# Substitutions in a nanobody designed against a Moumouvirus ankyrin repeat-containing protein

Target, the Moumouvirus ankyrin repeat-containing protein (possibly one domain of it): MINEYEFKKYLVDAIRIDNINSAIELIKKHKYYNVALDTSIKENYIMLVKYLIINKYCSIDDAIIISLENLQMEIFSYLKKFVTDLKPLLNVVILNNNADSIIQIMEKIQDPYNFFY

Starting binder, a 125-residue nanobody: QVQLVESGGGVVQPGRSLRLSCAASGSIDSIVVTGWYRQAPGKQRELVASIDDIIGSTNYADSVKGRFTISRDNSKNTMYLQMNSLKPEDTAVYYCYAKVAVATSLGGLDYADYWGQGTQVTVSS

Folding the sequences together gives this model.
């Protein structure tokens, strides 16, 4: 049995050699789903993000927030297709981040005016 | 909403080959599994072959392993079933299938199953 820190290390190793099967076996064995989601998004590894979301191991809302906070716009664009209202999620991002980070995030969102209605 | 249209069925002699095609349209970005099922007269619908659209792994029924190959051309949004060494017991209506991820109002995922209309494959001498 390994802790979350050791799990993250091995998961990053699998991601960086693009070994999705090894990454999935680690997730199945140890079940640190939220660590896996955060790591996959930070490493920009969309196939593993899809795996976690499709199997309902992780929240789409959490994945969107993490994606925005890490400027992972490809992952964000995929995930937003499954959300009907982004305003509550954007409010979480605004509340939890400094002004400079919020400016960077908003500059990358192509149609921010839809979020205020 | 996903639309699936099969083609390529027909009547062939035992030992011959056919290739079925399934063209997908609509909300295809959200497809997570595609595959083929078949139903022979008086029998239940059974899985023939499938692709996990995220990982790319394939699964085959034991009765078709080594003879059938499932593949996908993403540029055409089309899935294929290559059927070699056909036997009379392969006679059935073949259905294209897609499992599609759909959003819930609560920010989760659910799934919808979509089926084609079916194409007849008949293997007889």
């Amino acid at each position: 049995m390994i802790n979350e820190y050791e799990f993250k290390k091995y998961l990053v190793d699998a991601i960086r050699i693009d070994n999705i099967n090894s990454a999935i076996e680690l997730i199945k064995k140890h079940k640190y789903y939220n660590v896996a989601l955060d790591t996959s998004i930070k490493e920009n590894y969309i196939m593993l993000v899809k795996y976690l979301i499709i199997n309902k191991y992780c929240s789409i809302d959490d994945a969107i927030i993490i994606s925005l906070e890490n400027l992972q716009m490809e992952i964000f664009s995929y995930l937003k297709k499954f959300v009907t209202d982004l305003k509550p999620l954007l409010n979480v991002v605004i509340l939890n981040n400094n002004a400079d980070s919020i400016i960077q995030i908003m500059e990358k969102i192509q149609d921010p005016y839809n979020f205020f209605y | 909403q996903v639309q699936l249209v099969e083609s390529g069925g027909g009547v062939v002699q035992p030992g011959r080959s056919l290739r079925l095609s399934c063209a997908a349209s609509g909300s295809i970005d959200s497809i997570v599994v595609t595959g083929w099922y078949r139903q022979a007269p008086g029998k239940q619908r059974e899985l023939v072959a499938s692709i996990d659209d995220i990982i790319g792994s394939t699964n085959y029924a034991d009765s078709v392993k080594g003879r059938f190959t499932i593949s996908r051309d993403n540029s055409k949004n089309t899935m294929y079933l290559q059927m070699n060494s056909l036997k009379p017991e392969d006679t059935a209506v073949y259905y294209c299938y897609a499992k599609v991820a759909v959003a819930t109002s609560l920010g989760g995922l659910d799934y919808a199953d979509y089926w084609g209309q079916g194409t007849q494959v008949t293997v007889s001498s």

The site is largely helical, with adjoining loops, and presents the hydrophobic target residues Ile54 and Phe82 among several lysines. The starting binder, which is the initial running best, reaches it with all three CDRs. Numbering is sequential along each chain, and both chains have an Ile54. All structures and outcomes here are computed from predicted interfaces, not measured.

## p.Ser57Ile

Binder Ser57, in CDR2, has no stable contact with the target. The complex bearing p.Ser57Ile is predicted to be looser than that of the running best. The mutant cannot be placed reliably on the target, and the contacts do not explain the loss.

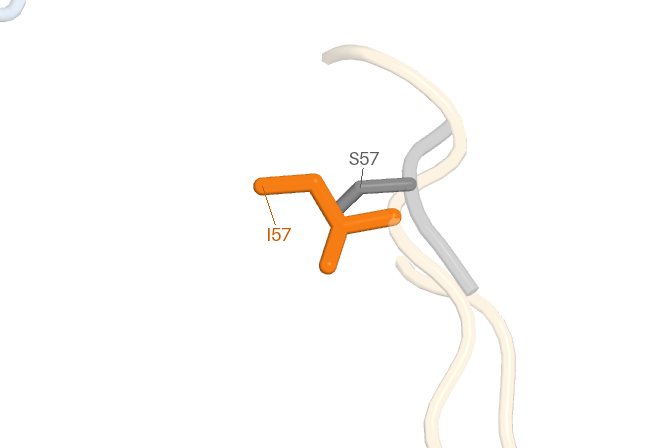
Close-up of p.Ser57Ile, with the old side chain gray and the new one orange; target residues, blue in other close-ups, are too distant to be drawn. Throughout, dashed lines are the polar contacts of just the one model drawn; only those that persist from model to model count as bonds in the text.

## p.Ala103Thr

Binder Ala103, in CDR3, rests against target Phe82. The binder bearing p.Ala103Thr is predicted to underperform the running best. Its docking is uncertain; a branched, partly polar side chain may suit this aromatic contact less well than a methyl group.

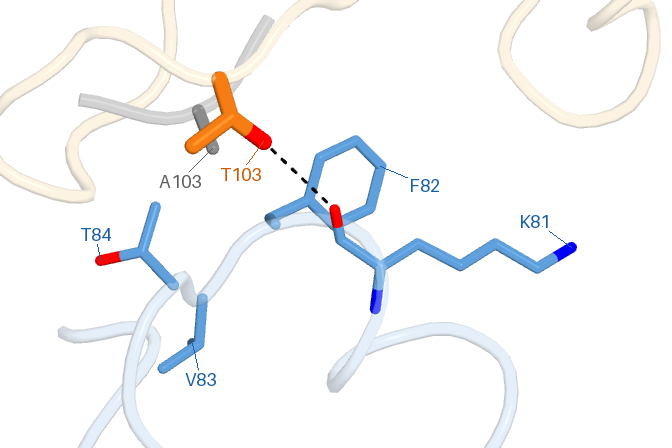
p.Ala103Thr beside target Lys81, Phe82, Val83 and Thr84.

## p.Gly107Arg

Binder Gly107, in CDR3, grazes target Ile60 and Asp61. In the model, p.Gly107Arg appears to compromise binding. No dependable pose emerges. Although arginine could in principle pair with target Asp61, it may be too bulky here.

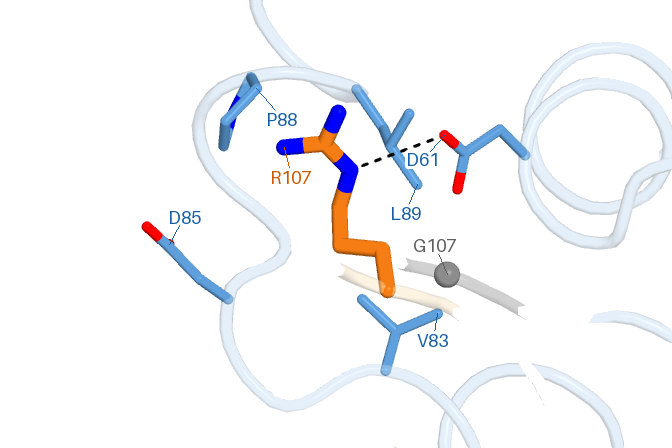
p.Gly107Arg with target Asp61, Val83, Asp85, Pro88 and Leu89.

## p.Ala103Val

Valine adds two methyl groups to binder Ala103, which contacts target Phe82. Carrying p.Ala103Val, the binder is expected to bind worse than the running best. Its placement is unresolved. Valine is shaped like threonine but nonpolar, suggesting that size or branching is the shared problem.

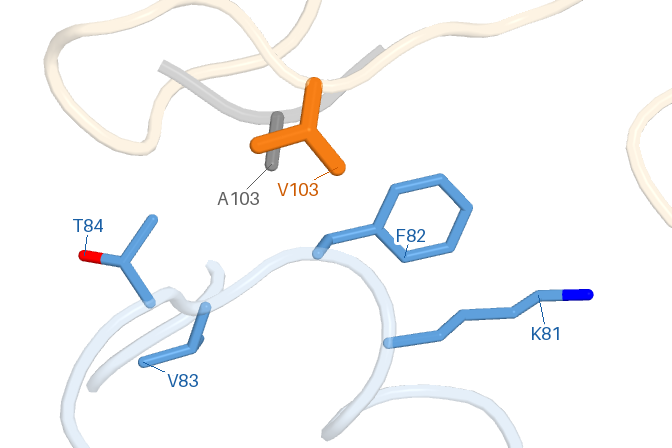
p.Ala103Val beside target Lys81 through Thr84.

## p.Tyr111His

Binder Tyr111, in CDR3, lies against target Ile54 and hydrogen-bonds to its backbone. The complex bearing p.Tyr111His is predicted to be about as tight as that of the running best. Histidine only brushes target Ile54, while binder Gly108 gains a backbone-to-backbone hydrogen bond with target Phe82, which may offset the loss. Tyrosine is retained.

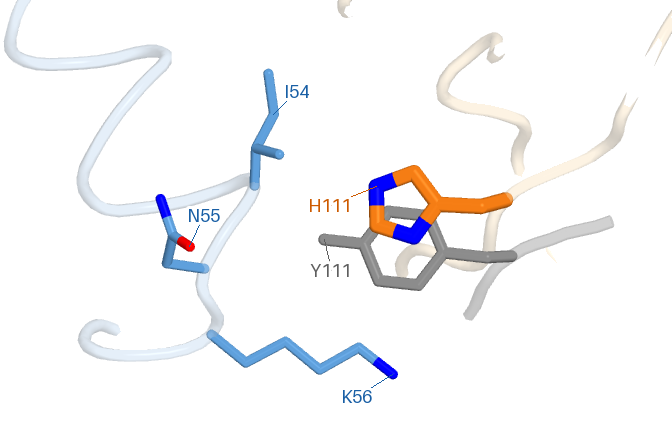
p.Tyr111His with target Ile54, Asn55 and Lys56.

## p.Ala103Ile

Isoleucine replaces binder Ala103 at its contact with target Phe82. This mutant underperforms the running best in the prediction. No trustworthy contacts can be assigned, but the result is consistent with limited room at this position.

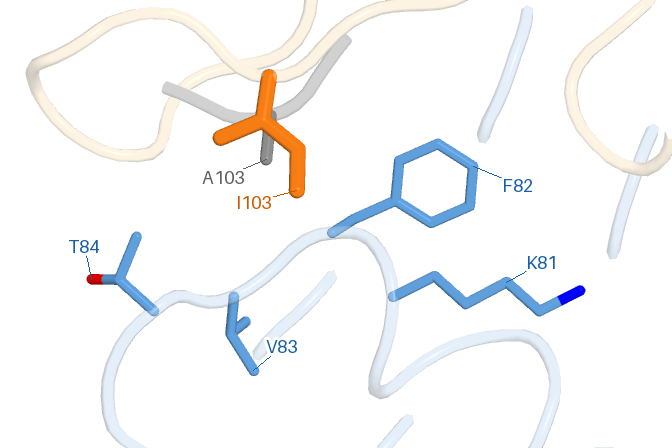
p.Ala103Ile beside target Lys81 through Thr84.

## p.Val102Leu

Binder Val102, in CDR3, makes only glancing contact with target Phe82. As computed, p.Val102Leu appears to weaken binding. The mutant's orientation is uncertain, and so marginal an original contact offers no clear explanation.

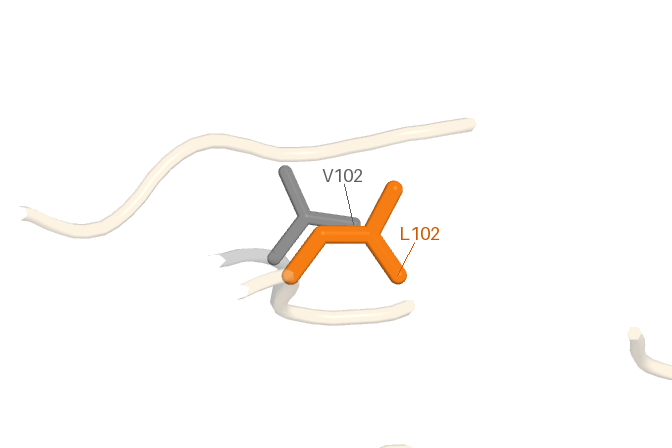
p.Val102Leu, with no target residue near enough to be drawn.

## p.Ile54Met, p.Ala103Trp and p.Asp110Gln

Binder Ile54, in CDR2, sits against target Met47, Lys50 and Ile54. In CDR3, Ala103 meets target Phe82, and Asp110 has no steady partner. Carrying all three substitutions, the binder is predicted to bind worse than the running best. It adopts no reliable pose. Tryptophan may crowd position 103, but the individual effects cannot be separated.

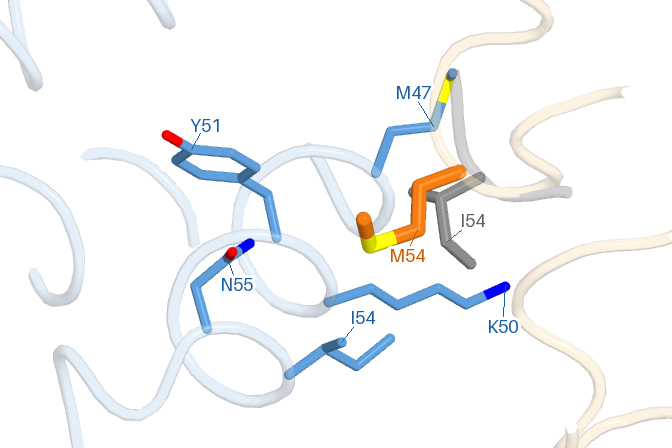
p.Ile54Met with target Met47, Lys50, Tyr51, Ile54 and Asn55.

## p.Ile54Leu, p.Ile55Trp and p.Leu109Ile

Binder Ile54 contacts target Met47, Lys50 and Ile54, and its CDR2 neighbor Ile55 contacts target Ile24. In CDR3, Leu109 nestles among target Ile53, Ile54 and Phe82 and makes a backbone hydrogen bond to target Lys56. The triple mutant's complex is predicted to be looser than that of the running best. Its geometry is unresolved. Reshaping three hydrophobic contacts together may spoil the fit, though no single substitution can be blamed.

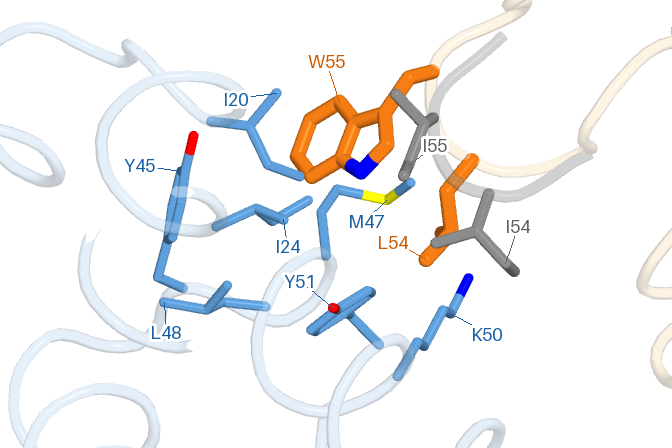
p.Ile54Leu and p.Ile55Trp laid onto the earlier pose, near target Ile20, Ile24, Met47, Lys50 and Tyr51.

## p.Ala103Phe

An aromatic ring is added to binder Ala103, which touches target Phe82. The binder bearing p.Ala103Phe is computed to underperform the running best. No credible pose supports ring stacking. Phenylalanine is not β-branched, so size seems the likelier common cause of the losses at this position.

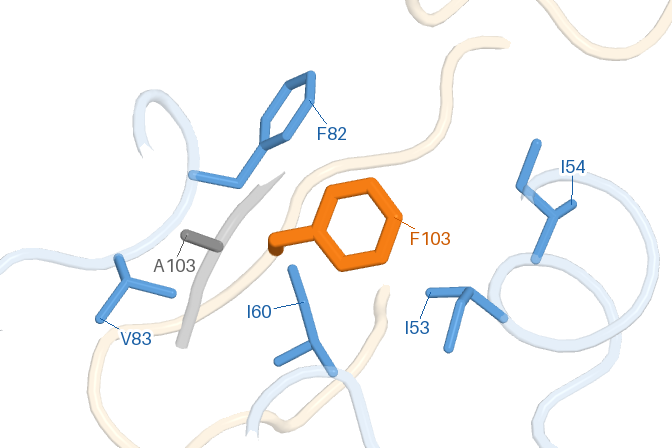
p.Ala103Phe with target Ile53, Ile54, Ile60, Phe82 and Val83.

## p.Asp29Tyr

Binder Asp29, in CDR1, forms a salt bridge with target Lys81. In the prediction, p.Asp29Tyr appears to compromise binding. The new contacts are uncertain, but removing a negative charge beside a lysine is a plausible cause. The starting design remains the running best.

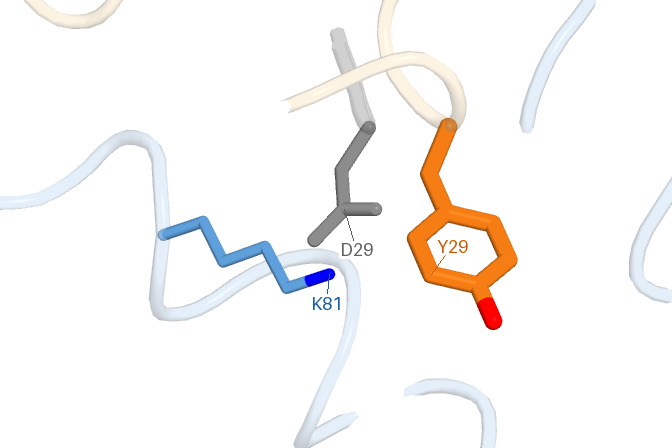
p.Asp29Tyr beside target Lys81.

## p.Gly108Tyr

Binder Gly108, in CDR3, lightly touches target Ile60 and Phe82. Carrying p.Gly108Tyr, the binder is predicted to bind far better and becomes the running best.

The tyrosine lies against target Lys56, Cys58 and Ser59, probably covering loop surface that glycine cannot reach. Elsewhere, binder Asp29 trades its salt bridge with target Lys81 for a backbone hydrogen bond, binder Val32 meets target Phe82, and binder Asp53 gains a backbone hydrogen bond to target Lys50. Binder Ile54 and Ala103 lose their packing against target Met47 and Phe82, respectively, a cost the gains seem to outweigh.

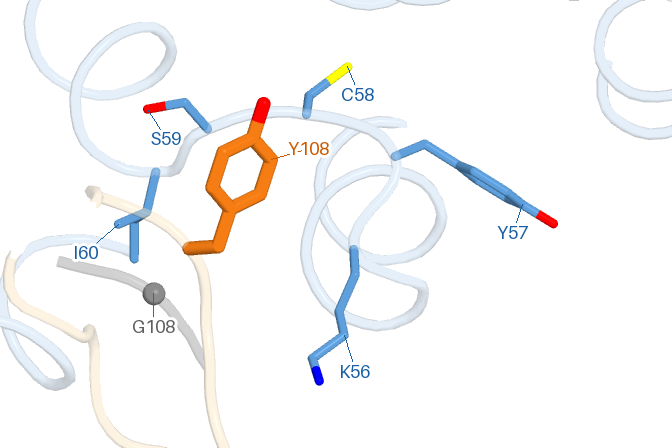
p.Gly108Tyr with target Lys56, Tyr57, Cys58, Ser59 and Ile60.

## p.Leu109Val

Binder Leu109 packs among target Ile53, Ile54 and Phe82. The complex bearing p.Leu109Val is predicted to be tighter, and this mutant becomes the running best.

Valine keeps target Ile54 and Phe82, gives up Ile53, and adds Lys56 and Ile60. The shorter side chain may let CDR3 settle more snugly. Binder Asp29 moves its backbone hydrogen bond from target Lys81 to Tyr78, against which it also packs, and binder Ile54 regains target Met47. Binder Val32 loses target Phe82, and binder Asp53 loses its bond to target Lys50.

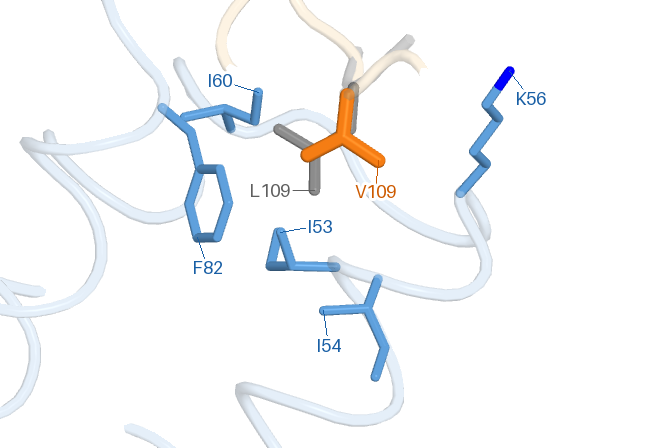
p.Leu109Val with target Ile53, Ile54, Lys56, Ile60 and Phe82.

## p.Tyr108Gly

Binder Tyr108, which covers target Lys56, Cys58 and Ser59, reverts to glycine. The mutant is predicted to underperform the running best, so tyrosine stays. Glycine forms a main-chain hydrogen bond with target Phe82. Binder Asp29 exchanges its target Tyr78 contacts for a backbone hydrogen bond to Lys50, and binder Ser30 loses target Phe82. The new bonds apparently cannot replace the lost packing.

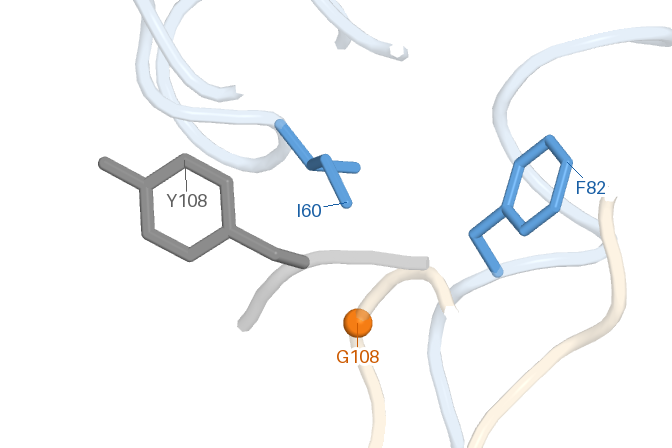
p.Tyr108Gly, with the old binder laid onto the new pose, near target Ile60 and Phe82.

## p.Ile54Ser, p.Thr104Trp and p.Ser105Glu

Binder Ile54 now contacts target Met47, Lys50, Tyr51 and Ile54. In CDR3, Thr104 shares a main-chain hydrogen bond with target Phe82, and Ser105 skims target Thr84. Together, the substitutions appear to compromise modelled binding severely. No convincing pose is found. Loss of the CDR2 hydrophobic contact and crowding in CDR3 could each contribute.

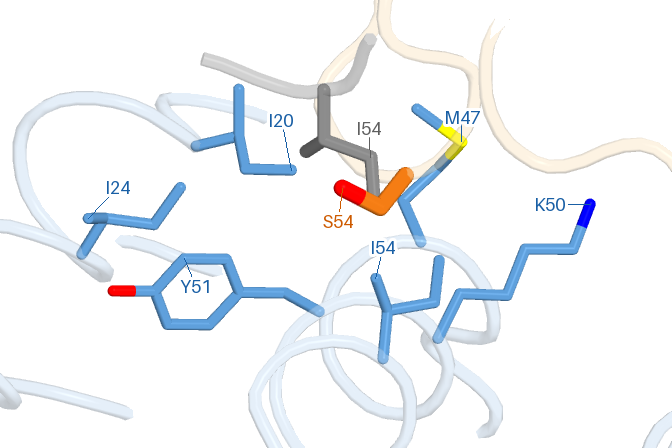
p.Ile54Ser with target Ile20, Ile24, Met47, Lys50, Tyr51 and Ile54.

## p.Tyr108Phe

This substitution removes the hydroxyl from binder Tyr108, which lies on target Lys56, Cys58 and Ser59. Carrying p.Tyr108Phe, the binder is expected to bind like the running best. Phenylalanine keeps the same partners, suggesting that the ring matters and the hydroxyl is dispensable. Tyrosine is retained.

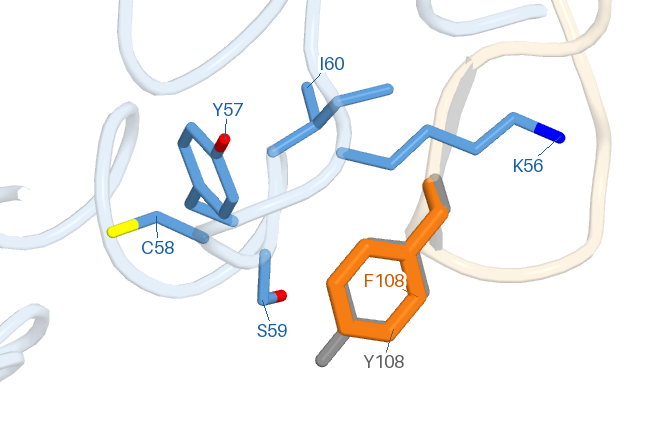
p.Tyr108Phe with target Lys56 through Ile60.

## p.Asp53Ser, p.Ile55Thr and p.Gly107Ser

In CDR2, binder Asp53 has no stable contact, and Ile55 now leans on target Tyr51. Binder Gly107 shares a main-chain hydrogen bond with target Ile60. The complex bearing these substitutions is predicted to be tighter than that of the running best, and all three are kept.

Binder Ser53 grazes target Ile54, and binder Thr55 only brushes target Asn21 and Ile24. Binder Ser107 preserves the main-chain bond and adds a hydrogen bond to target Asp61. A small polar side chain may fit where arginine does not, but the gain cannot be assigned to one substitution.

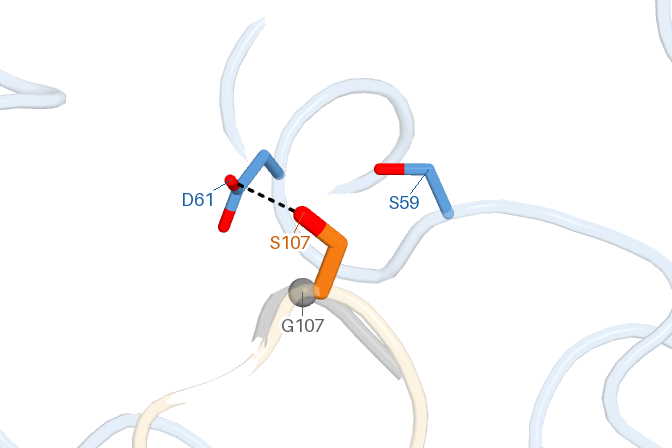
p.Gly107Ser with target Ser59 and Asp61.

## The final design

The overall best carries p.Asp53Ser, p.Ile55Thr, p.Gly107Ser, p.Gly108Tyr and p.Leu109Val: QVQLVESGGGVVQPGRSLRLSCAASGSIDSIVVTGWYRQAPGKQRELVASIDSITGSTNYADSVKGRFTISRDNSKNTMYLQMNSLKPEDTAVYYCYAKVAVATSLSYVDYADYWGQGTQVTVSS

It is predicted to bind far better than the starting design, and its interface is modelled with moderate confidence.

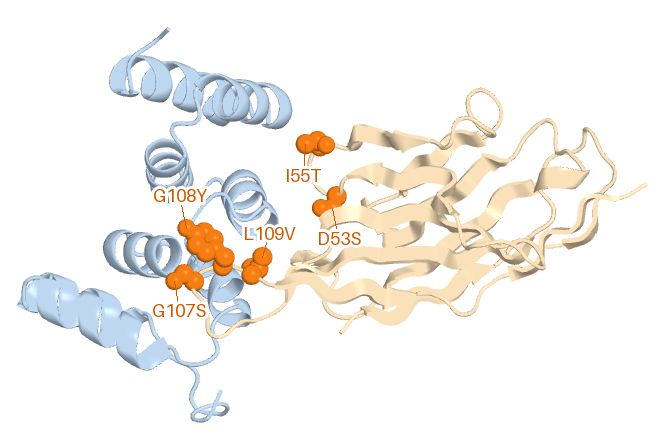
The final complex, with the target pale blue, the binder pale orange and the substituted side chains as orange spheres.

## What the target wants from a binder

The predictions favor an interface led by CDR3. The clearest preference is an aromatic ring at binder position 108, against target Lys56, Cys58 and Ser59. Beside it, valine is favored over leucine at 109. Binder Ala101, Ala103 and the Thr104 backbone engage target Phe82, while Tyr111 tolerates histidine in the starting design.

Outside CDR3, the favored design keeps hydrophobic binder Ile54 against the target helix bearing Met47 and Tyr51, and acidic binder Asp29, which ends up paired with target Lys50. Small polar residues at binder positions 53, 55 and 107 are favored as a set.

The predictions argue against enlarging binder Ala103, returning 108 to glycine, or placing arginine at 107, tyrosine at 29, leucine at 102 or isoleucine at 57. Replacing binder Ile54 is also disfavored, though that evidence comes only from combined substitutions.